The target is NrdH-redoxin from Verrucomicrobiota.

Target sequence: MPDRTLKIRLFTKSYCGWCHEAIDWLESKGLTFDNLEVISDSSAMQELRDLTGRDMTPSIDVNGEILADFGVDELETWWKSKGFDKAI

Starting antibody Fv, with heavy (HC) and light (LC) chains each numbered sequentially: VH: QVQLVQSGAEVKKPGASVKVSCKGSGYTFTKADIHWVRQAPGQRLEWIGEIYPKGGYTYYNQKFKGRVTLTVDISASTAYMELSSLRSEDTAVYYCARDPITRYDPLPLDVWGQGTLVTVSS VL: DVVMTQSPLSLPVTPGEPASISCRSSQSLLLGDGTNYLNWYLQKPGQSPQLLIYGASNRFSGVPDRFSGSGSGTDFTLKISRVEAEDVGVYYCMQVLQIPATFGQGTKVEIK

Folding the sequences together gives this model.
């Protein structure tokens, strides 16, 4: 129910350890998301660059709000600051 | 001291399967990826795949498509590589190696197991 | 797959002399994060590979400062300023950007 109000896109690299932690964090919250792997998908890389000005991963887009180049602790703080924890 | 200790050498017939274990110690097992790499006699190193222990996520070299399975037992701090439908060309030393999860991690593979010789012969 | 090409494949050296190993990738390994996704390993006789250099130029902890890495994009170099007897073995470059990760052919360094 609440997760239907969140559109989540996670930009990742396959060998990126912090990306693996971010995926685990989202899944542990029962959240569905698009995993946009930017090394194998050039349009995803271009979109990441358009949204953030760089190609740093992980980066996340939630309902148009962007957090770039983050660790899980930063994700948790940002998530709460945007009120997304109330959507689940 | 960080260590990866692998199971002992195996001799297998063509068509069989082998499962190699890799036990980590001296670090938090869920804070590093485990990679598997092999080296056939006289050949270069060849990457097989990786597993993220906490989430169970795997990435495989398509060369091994459908024949390799990577798993972990977090409670035992142990990773496993199972290779099925063995052929003589699979004779090699199989290594596990860890890739610590960091912000600036270009996949360093900083600690390697001692290697496990798998011999496939009729 | 990204093809990694090393030269030379065999490198006999007099102890105390410098050594230089070239590695070329079929695709650029440099991303906009400023990282070159290229690592160097040494496999001593009868041993597992050991990490020397990561990210093209970063010396791994405990690796002597006679080892240095340089280069960017598609062309990379490992240098040993003064080869010691303990440096013999096969040196590999490895690209860690694209799946599957791939290794060069190896450069066998030996004392002549």
């Amino acid at each position: 129910m609440p997760d239907r109000t969140l559109k989540i896109r996670l930009f990742t690299k396959s060998y990126c350890g912090w990306c693996h932690e971010a995926i685990d964090w989202l899944e542990s919250k029962g959240l569905t998301f698009d995993n946009l792997e930017v090394i194998s998908d050039s349009s995803a890389m271009q979109e990441l660059r358009d949204l953030t000005g760089r190609d740093m991963t992980p980066s996340i887009d939630v309902n148009g709000e962007i957090l770039a180049d983050f660790g899980v602790d930063e994700l948790e703080t940002w998530w709460k600051s945007k009120g997304f924890d109330k959507a689940i | 001291q960080v260590q990866l200790v692998q199971s002992g050498a195996e001799v297998k017939k063509p068509g069989a399967s082998v499962k190699v274990s890799c036990k980590g110690s001296g670090y938090t097992f869920t804070k590093a990826d485990i990679h598997w790499v092999r080296q056939a006699p006289g050949q270069r190193l060849e990457w097989i795949g990786e597993i993220y222990p906490k989430g169970g996520y795997t990435y495989y070299n398509q060369k091994f498509k459908g024949r390799v399975t990577l798993t972990v037992d977090i409670s035992a701090s142990t990773a496993y590589m199972e290779l099925s439908s063995l052929r003589s060309e699979d004779t090699a030393v199989y290594y596990c190696a860890r890739d610590p999860i960091t912000r600036y991690d270009p996949l360093p593979l900083d600690v390697w197991g001692q290697g496990t010789l798998v011999t496939v012969s009729s | 797959d990204v093809v990694m090409t090393q030269s030379p494949l065999s490198l006999p050296v007099t102890p105390g002399e410098p050594a230089s190993i070239s590695c070329r990738s079929s695709q650029s390994l440099l991303l906009g994060d400023g990282t070159n996704y290229l690592n160097w390993y040494l496999q001593k006789p009868g041993q597992s590979p050991q990490l020397l250099i990561y990210g093209a130029s970063n010396r791994f902890s405990g690796v002597p400062d006679r080892f240095s890495g340089s280069g960017s994009g598609t062309d990379f170099t490992l240098k040993i300023s003064r080869v010691e007897a303990e440096d013999v073995g096969v040196y590999y470059c490895m690209q860690v950007l694209q799946i599957p990760a791939t290794f060069g052919q190896g450069t066998k360094v030996e004392i002549k």

Every structure and binding outcome here is a computed prediction, not a measurement.

Problem 1. True or false: with HC I101R/LC D33R, the antibody is predicted to bind less well than its parent, the starting design.

Solution. True, by a wide margin. In the parent, HC I101 rests against target G17 and E21, while LC D33 forms a salt bridge with target K13, makes a backbone hydrogen bond to D55 and touches M56. The candidate cannot be placed reliably on the target. Reversing the charge beside K13 may hurt, but the two edits cannot be separated.

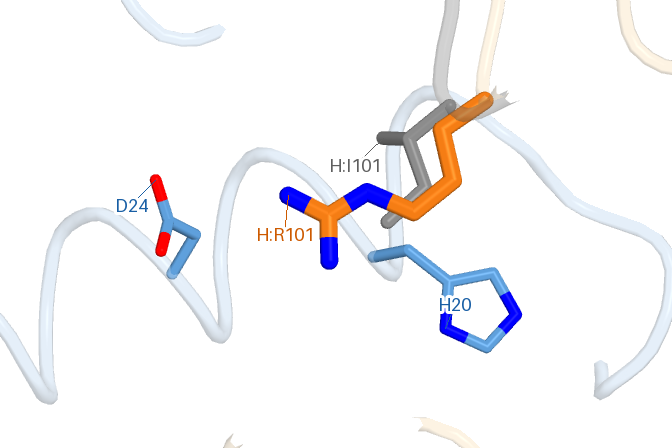
HC I101R near target H20 and D24, with the parent overlaid on the candidate's pose, the old side chain gray, the new one orange and target residues blue. In every panel, a dashed line is a polar contact in that particular model; the text goes by what most predictions agree on, which may be fewer bonds.

Problem 2. Is it correct to say that HC Y52H/LC L31R outperforms the parent in predicted binding?

Solution. Incorrect; it falls far short. HC Y52 lies against target helix residues H20, E21 and D24, and LC L31 against target K13 and I39. Histidine offers a smaller ring, and arginine brings positive charge near K13. Either could explain why no dependable pose emerges.

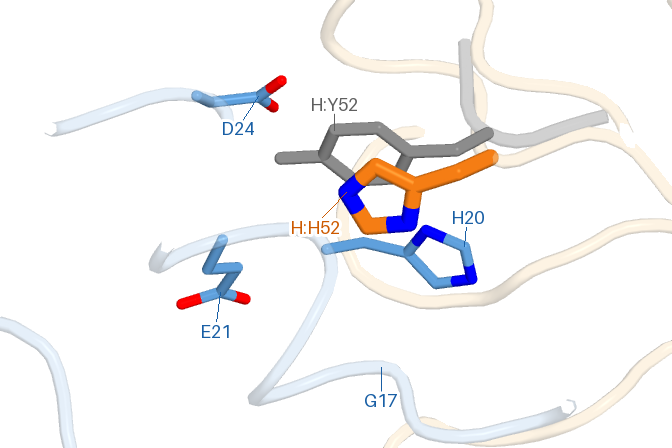
HC Y52H with target G17, H20, E21 and D24.

Problem 3. Evaluate the effect of HC R103Y on predicted affinity.

Solution. It drops sharply. This CDR-H3 arginine leans on target W18 and forms a salt bridge with D69. With tyrosine, the binding mode is uncertain. A ring could still pack against tryptophan but cannot supply the positive charge, which is probably the important loss.

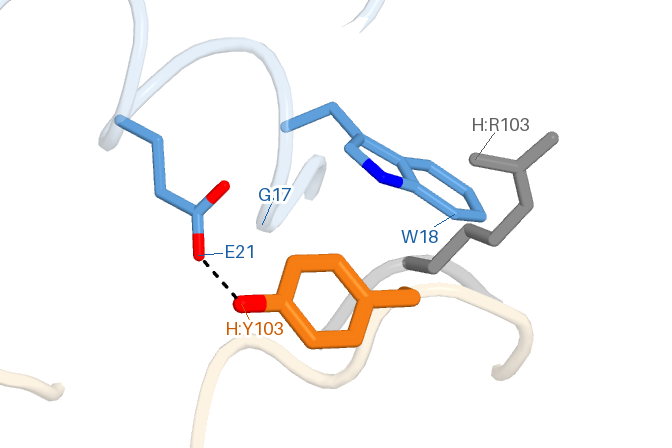
HC R103Y near target G17, W18 and E21, with the parent overlaid on the candidate's pose.

Problem 4. True or false: HC D33N/LC A101Y weakens modelled binding.

Solution. True, greatly. HC D33 hydrogen-bonds to target H20, and LC A101 makes a backbone hydrogen bond to target Y15. The candidate yields no trustworthy complex. Neutralizing the aspartate may weaken the first bond, and a bulky tyrosine may disturb the second.

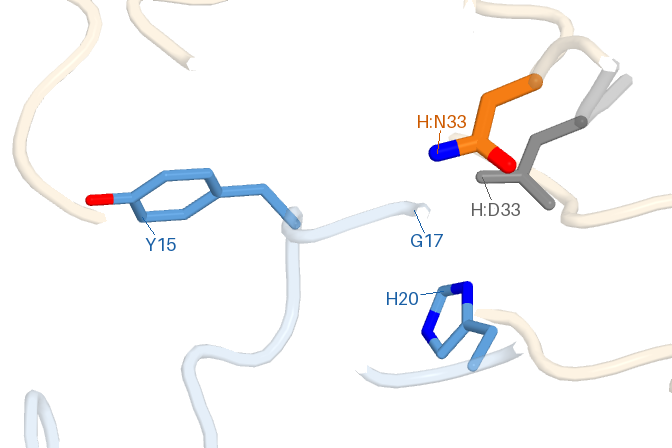
HC D33N beside target Y15, G17 and H20.

Problem 5. Is it correct to expect LC A101L to bind better than the parent?

Solution. No; it is expected to bind far worse. Leucine has the same backbone as alanine to offer target Y15, yet the model finds no convincing fit. This CDR-L3 position probably lacks room for a large side chain, which also fits the tyrosine result.

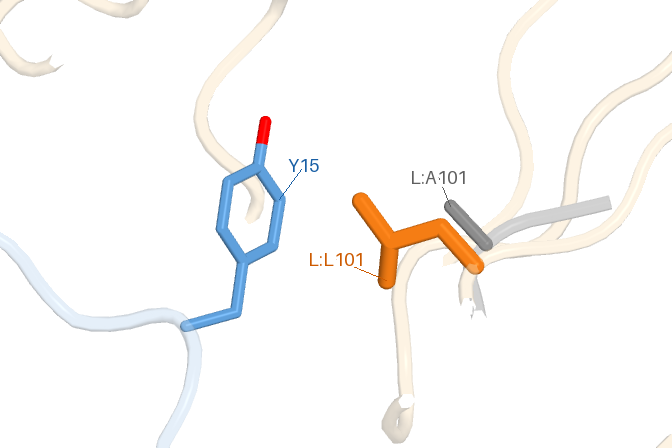
LC A101L beside target Y15.

Problem 6. Evaluate how HC K31I affects computed affinity.

Solution. It decreases. The CDR-H1 lysine forms a salt bridge with target E21, whereas isoleucine makes no lasting contact. A shorter, uncharged side chain apparently offers this acidic spot nothing in exchange.

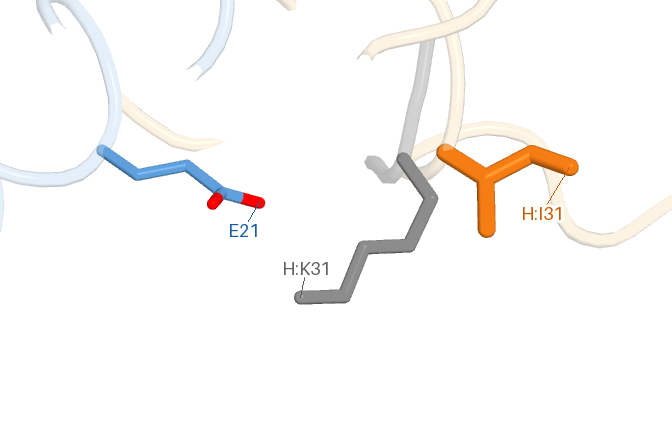
HC K31I beside target E21.

Problem 7. True or false: with HC G55T, predicted binding no longer matches the parent's.

Solution. True; it is much weaker. This CDR-H2 glycine only grazes target D24, and with threonine the antibody has no well-defined placement. The branched side chain may crowd the target helix or strain its own loop.

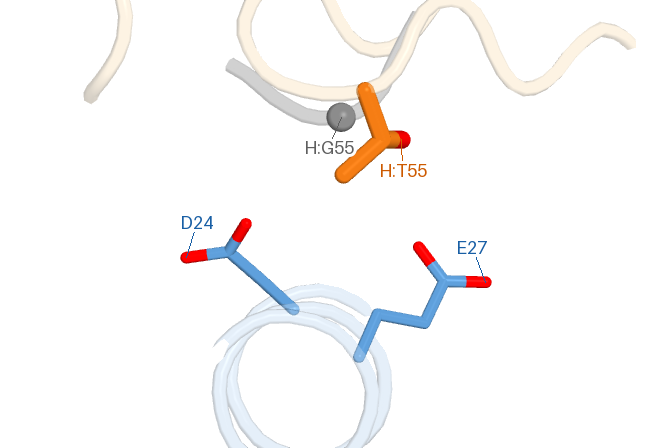
HC G55T with target D24 and E27.

Problem 8. Is it correct that HC E50R/HC R103N beats the parent in modelled binding?

Solution. Incorrect; it does far worse. HC E50 sits against target Y15, and HC R103 engages target W18 and D69. The new contacts cannot be assigned reliably. Asparagine removes the charge that pairs with D69, and arginine may crowd Y15, but their shares of the loss are unknown.

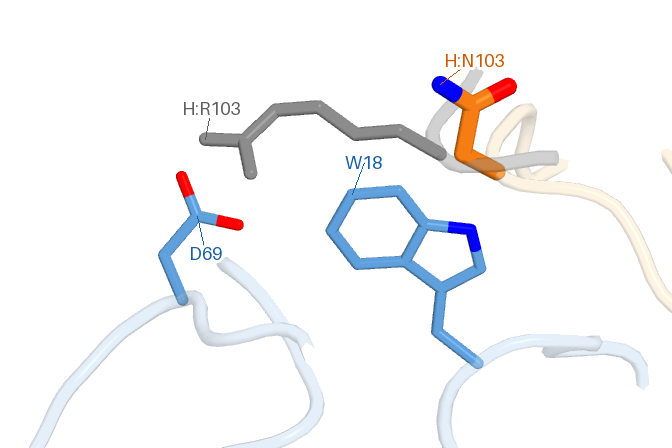
HC R103N with target W18 and D69.

Problem 9. Evaluate the effect of HC G55A on predicted affinity.

Solution. It increases, and this candidate becomes the parent. Alanine packs against target D24, which glycine hardly reaches, and HC Y52 gains a hydrogen bond to the same residue. Together with the threonine result, this suggests a gap that accepts a methyl group but little more.

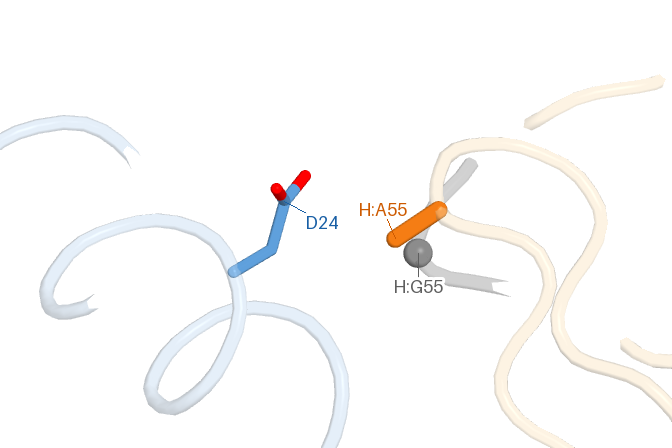
HC G55A beside target D24.

Problem 10. True or false: adding LC G32S lowers predicted affinity relative to the new parent.

Solution. True, steeply. The CDR-L1 glycine makes a backbone hydrogen bond to target D55, and the serine candidate has no reliable bound structure. Glycine may allow a loop shape that serine adopts less easily.

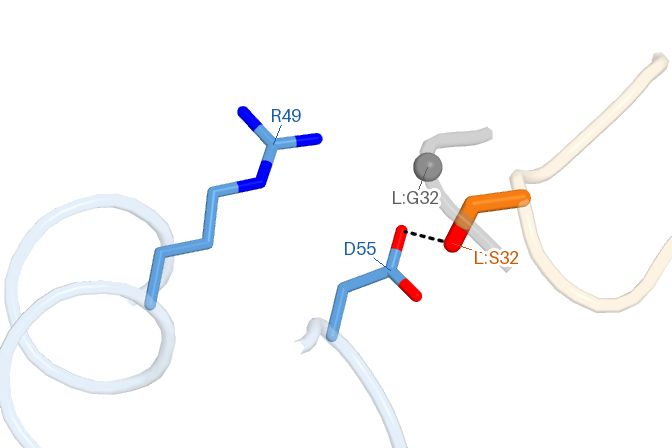
LC G32S with target R49 and D55.

Problem 11. Is it correct to say that LC G32S/LC I99P outperforms the parent in computed binding?

Solution. Incorrect; it underperforms. Here LC S32 keeps the backbone bond to target D55 and adds another hydrogen bond to it, so serine can fit. LC P99 touches target S14 and Y15, as isoleucine does. Elsewhere, HC Y52 loses its hydrogen bond to target D24, HC Y59 its packing against target H20, and LC Q98 its backbone bond to target Y15. These losses may outweigh the local gain.

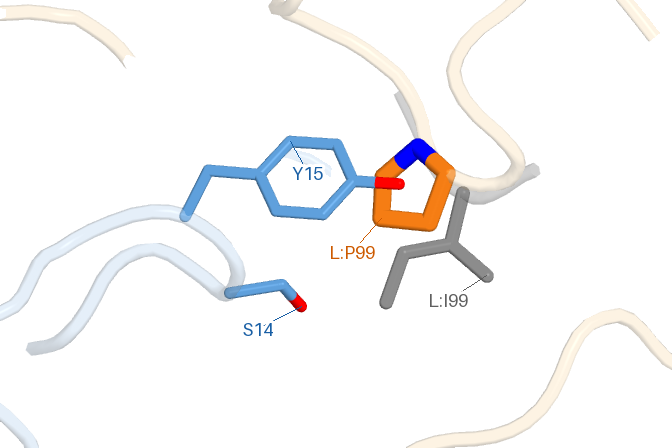
LC I99P with target S14 and Y15.

Problem 12. Evaluate the effect of HC P108I/LC I99P on modelled affinity.

Solution. It rises, and both edits join HC G55A in the parent. Neither proline nor isoleucine at HC 108 touches the target consistently, and LC P99 retains the packing against target S14 and Y15. HC D105 gains a salt bridge to target K13 and a hydrogen bond to T57, although the same HC Y59 and LC Q98 contacts disappear again. Replacing the CDR-H3 proline may let that loop settle differently, but neither edit is tested alone.

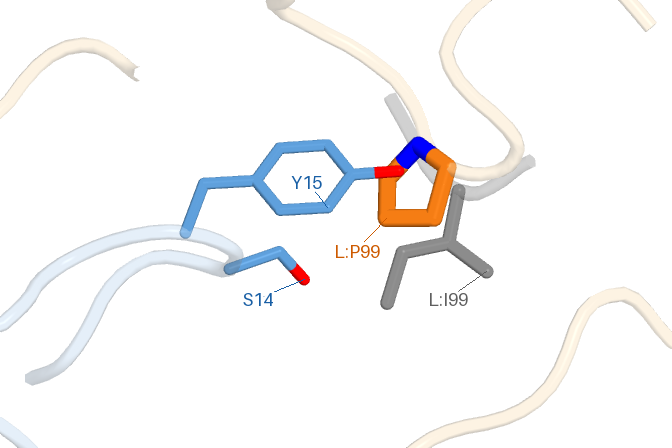
LC I99P beside target S14 and Y15.

Problem 13. True or false: with HC K31L/LC V96N, the antibody is expected to bind less well than this parent.

Solution. True, much less well. Like isoleucine, leucine at HC 31 gives up the salt bridge to target E21. LC 96 only brushes target Y15 before and after. HC D105 also loses its bonds to target K13 and T57, and LC L31 loses contact with target M45. The missing lysine probably contributes, but the local contacts do not explain these wider changes.

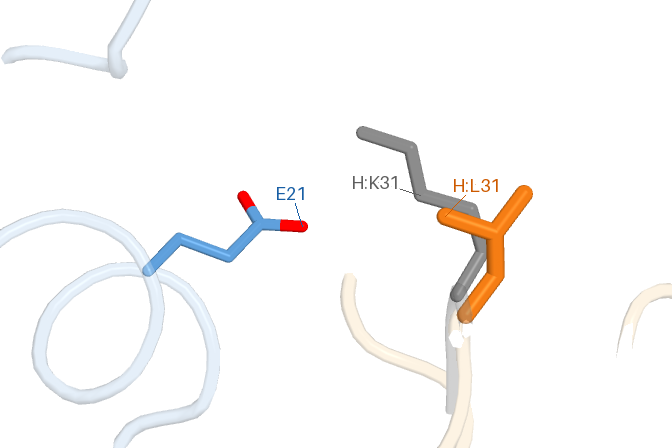
HC K31L beside target E21.

Problem 14. Is it correct that HC Y57F/LC L31D improves on the parent's predicted binding?

Solution. No; it is far weaker. HC F57 keeps the packing against target I23, D24 and E27 but lacks the hydroxyl for the hydrogen bond to E27. LC D31 trades leucine's packing against target K13, I39 and M45 for a salt bridge to K13. LC D33 also pairs with that lysine, while HC D105 loses target K13, C16 and T57. The light-chain acids may be competing with CDR-H3 for K13, so new salt bridges need not be a net gain.

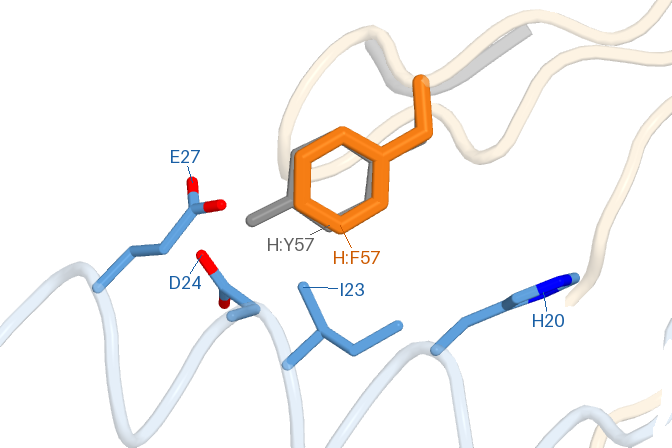
HC Y57F with target H20, I23, D24 and E27.

Problem 15. Evaluate how HC R103K affects computed affinity.

Solution. There is no discernible effect, and the parent keeps arginine. Lysine preserves both the packing against target W18 and the salt bridge to D69. Given the tyrosine and asparagine candidates, a long, positively charged side chain appears to be what matters.

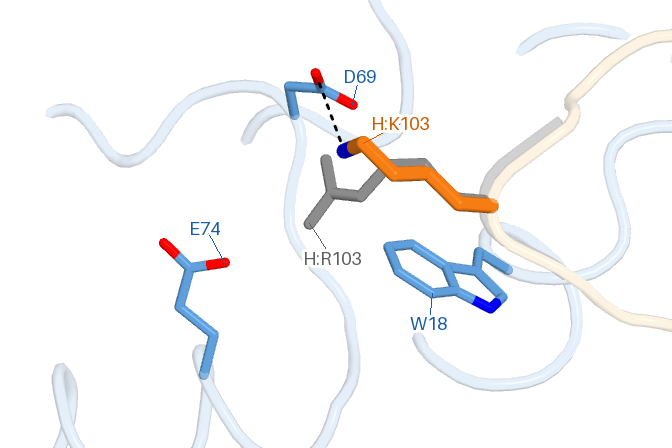
HC R103K with target W18, D69 and E74.

Problem 16. True or false: LC P99F leaves predicted binding weaker than the parent's.

Solution. False; it is about the same, and proline stays. Phenylalanine also lies against target S14 and Y15, and HC Y59 regains its contact with target H20. This position seems to accept quite different nonpolar shapes.

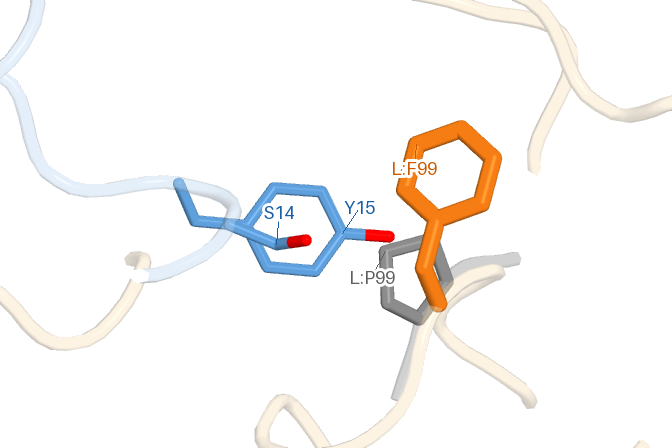
LC P99F with target S14 and Y15.

Problem 17. Is it correct to say that HC I101L/LC L97K surpasses the parent in modelled binding?

Solution. Incorrect; it trails far behind. HC I101 fits against target G17, W18 and E21, and LC L97 against target I39. The candidate's pose is unresolved. Leucine's different branching may spoil the first fit, or lysine's charge may suit the nonpolar I39 poorly.

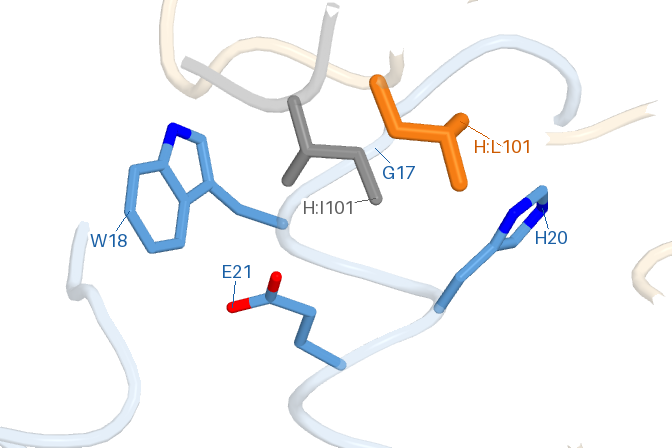
HC I101L with target G17, W18, H20 and E21.

Problem 18. Evaluate the effect of LC L31A on predicted affinity.

Solution. It falls greatly. Leucine spans target K13, I39 and M45, and with alanine no credible complex is modelled. A methyl group is probably too short to cover this patch. The paired edits that place arginine or aspartate here are also consistent with a need for nonpolar bulk.

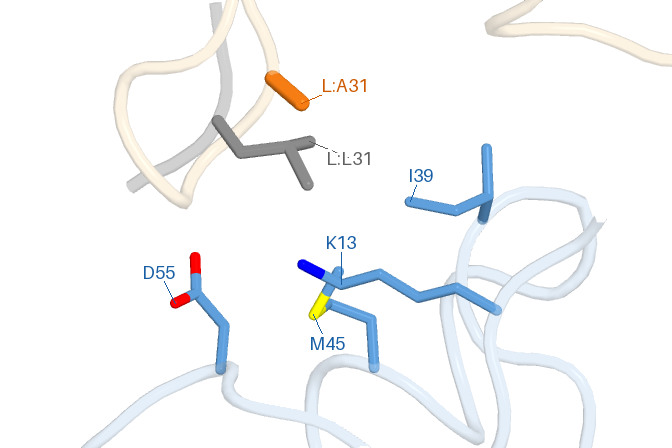
LC L31A with target K13, I39, M45 and D55.

The best design overall is candidate 12, carrying HC G55A/HC P108I/LC I99P. It has a confidently modelled interface and is predicted to bind far better than the starting design.

Final sequence: VH: QVQLVQSGAEVKKPGASVKVSCKGSGYTFTKADIHWVRQAPGQRLEWIGEIYPKAGYTYYNQKFKGRVTLTVDISASTAYMELSSLRSEDTAVYYCARDPITRYDPLILDVWGQGTLVTVSS VL: DVVMTQSPLSLPVTPGEPASISCRSSQSLLLGDGTNYLNWYLQKPGQSPQLLIYGASNRFSGVPDRFSGSGSGTDFTLKISRVEAEDVGVYYCMQVLQPPATFGQGTKVEIK

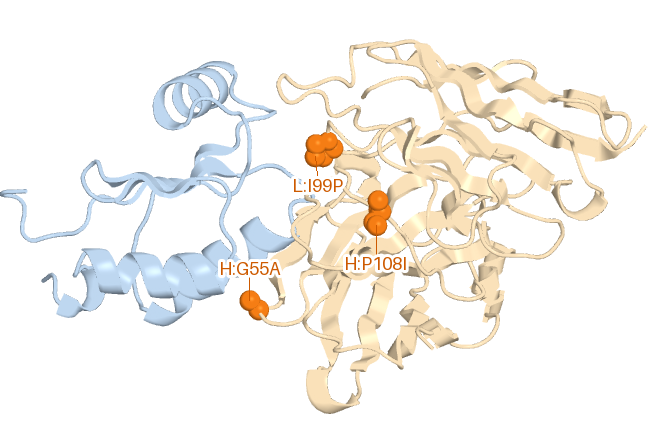
The whole final complex, with the target pale blue, the antibody pale orange and side chains that differ from the start as orange spheres.

The predictions favor a binder that surrounds target Y15 without crowding it. HC H35, W47, E50 and L107 pack around it, along with a small residue at LC 101 and a nonpolar one at the more tolerant LC 99. Along the target helix, they favor a positive charge at HC 31 for target E21 and alanine at HC 55 against target D24. The best model also retains HC D33 bonded to target H20, HC Y52 and K54 to target D24, and HC Y57 to target E27, with HC I101 packed against the helix.

Elsewhere, the predictions favor arginine or lysine at HC 103 for target W18 and D69, leucine at LC 31 over target I39 and M45, and glycine at LC 32. They also appear to favor a CDR-H3 shape that brings HC D105 to target K13 and T57. They argue against bulk at LC 101, branching at HC 55, removing the charge at HC 31 or HC 103, and shrinking LC 31 or, less certainly, giving it a charge.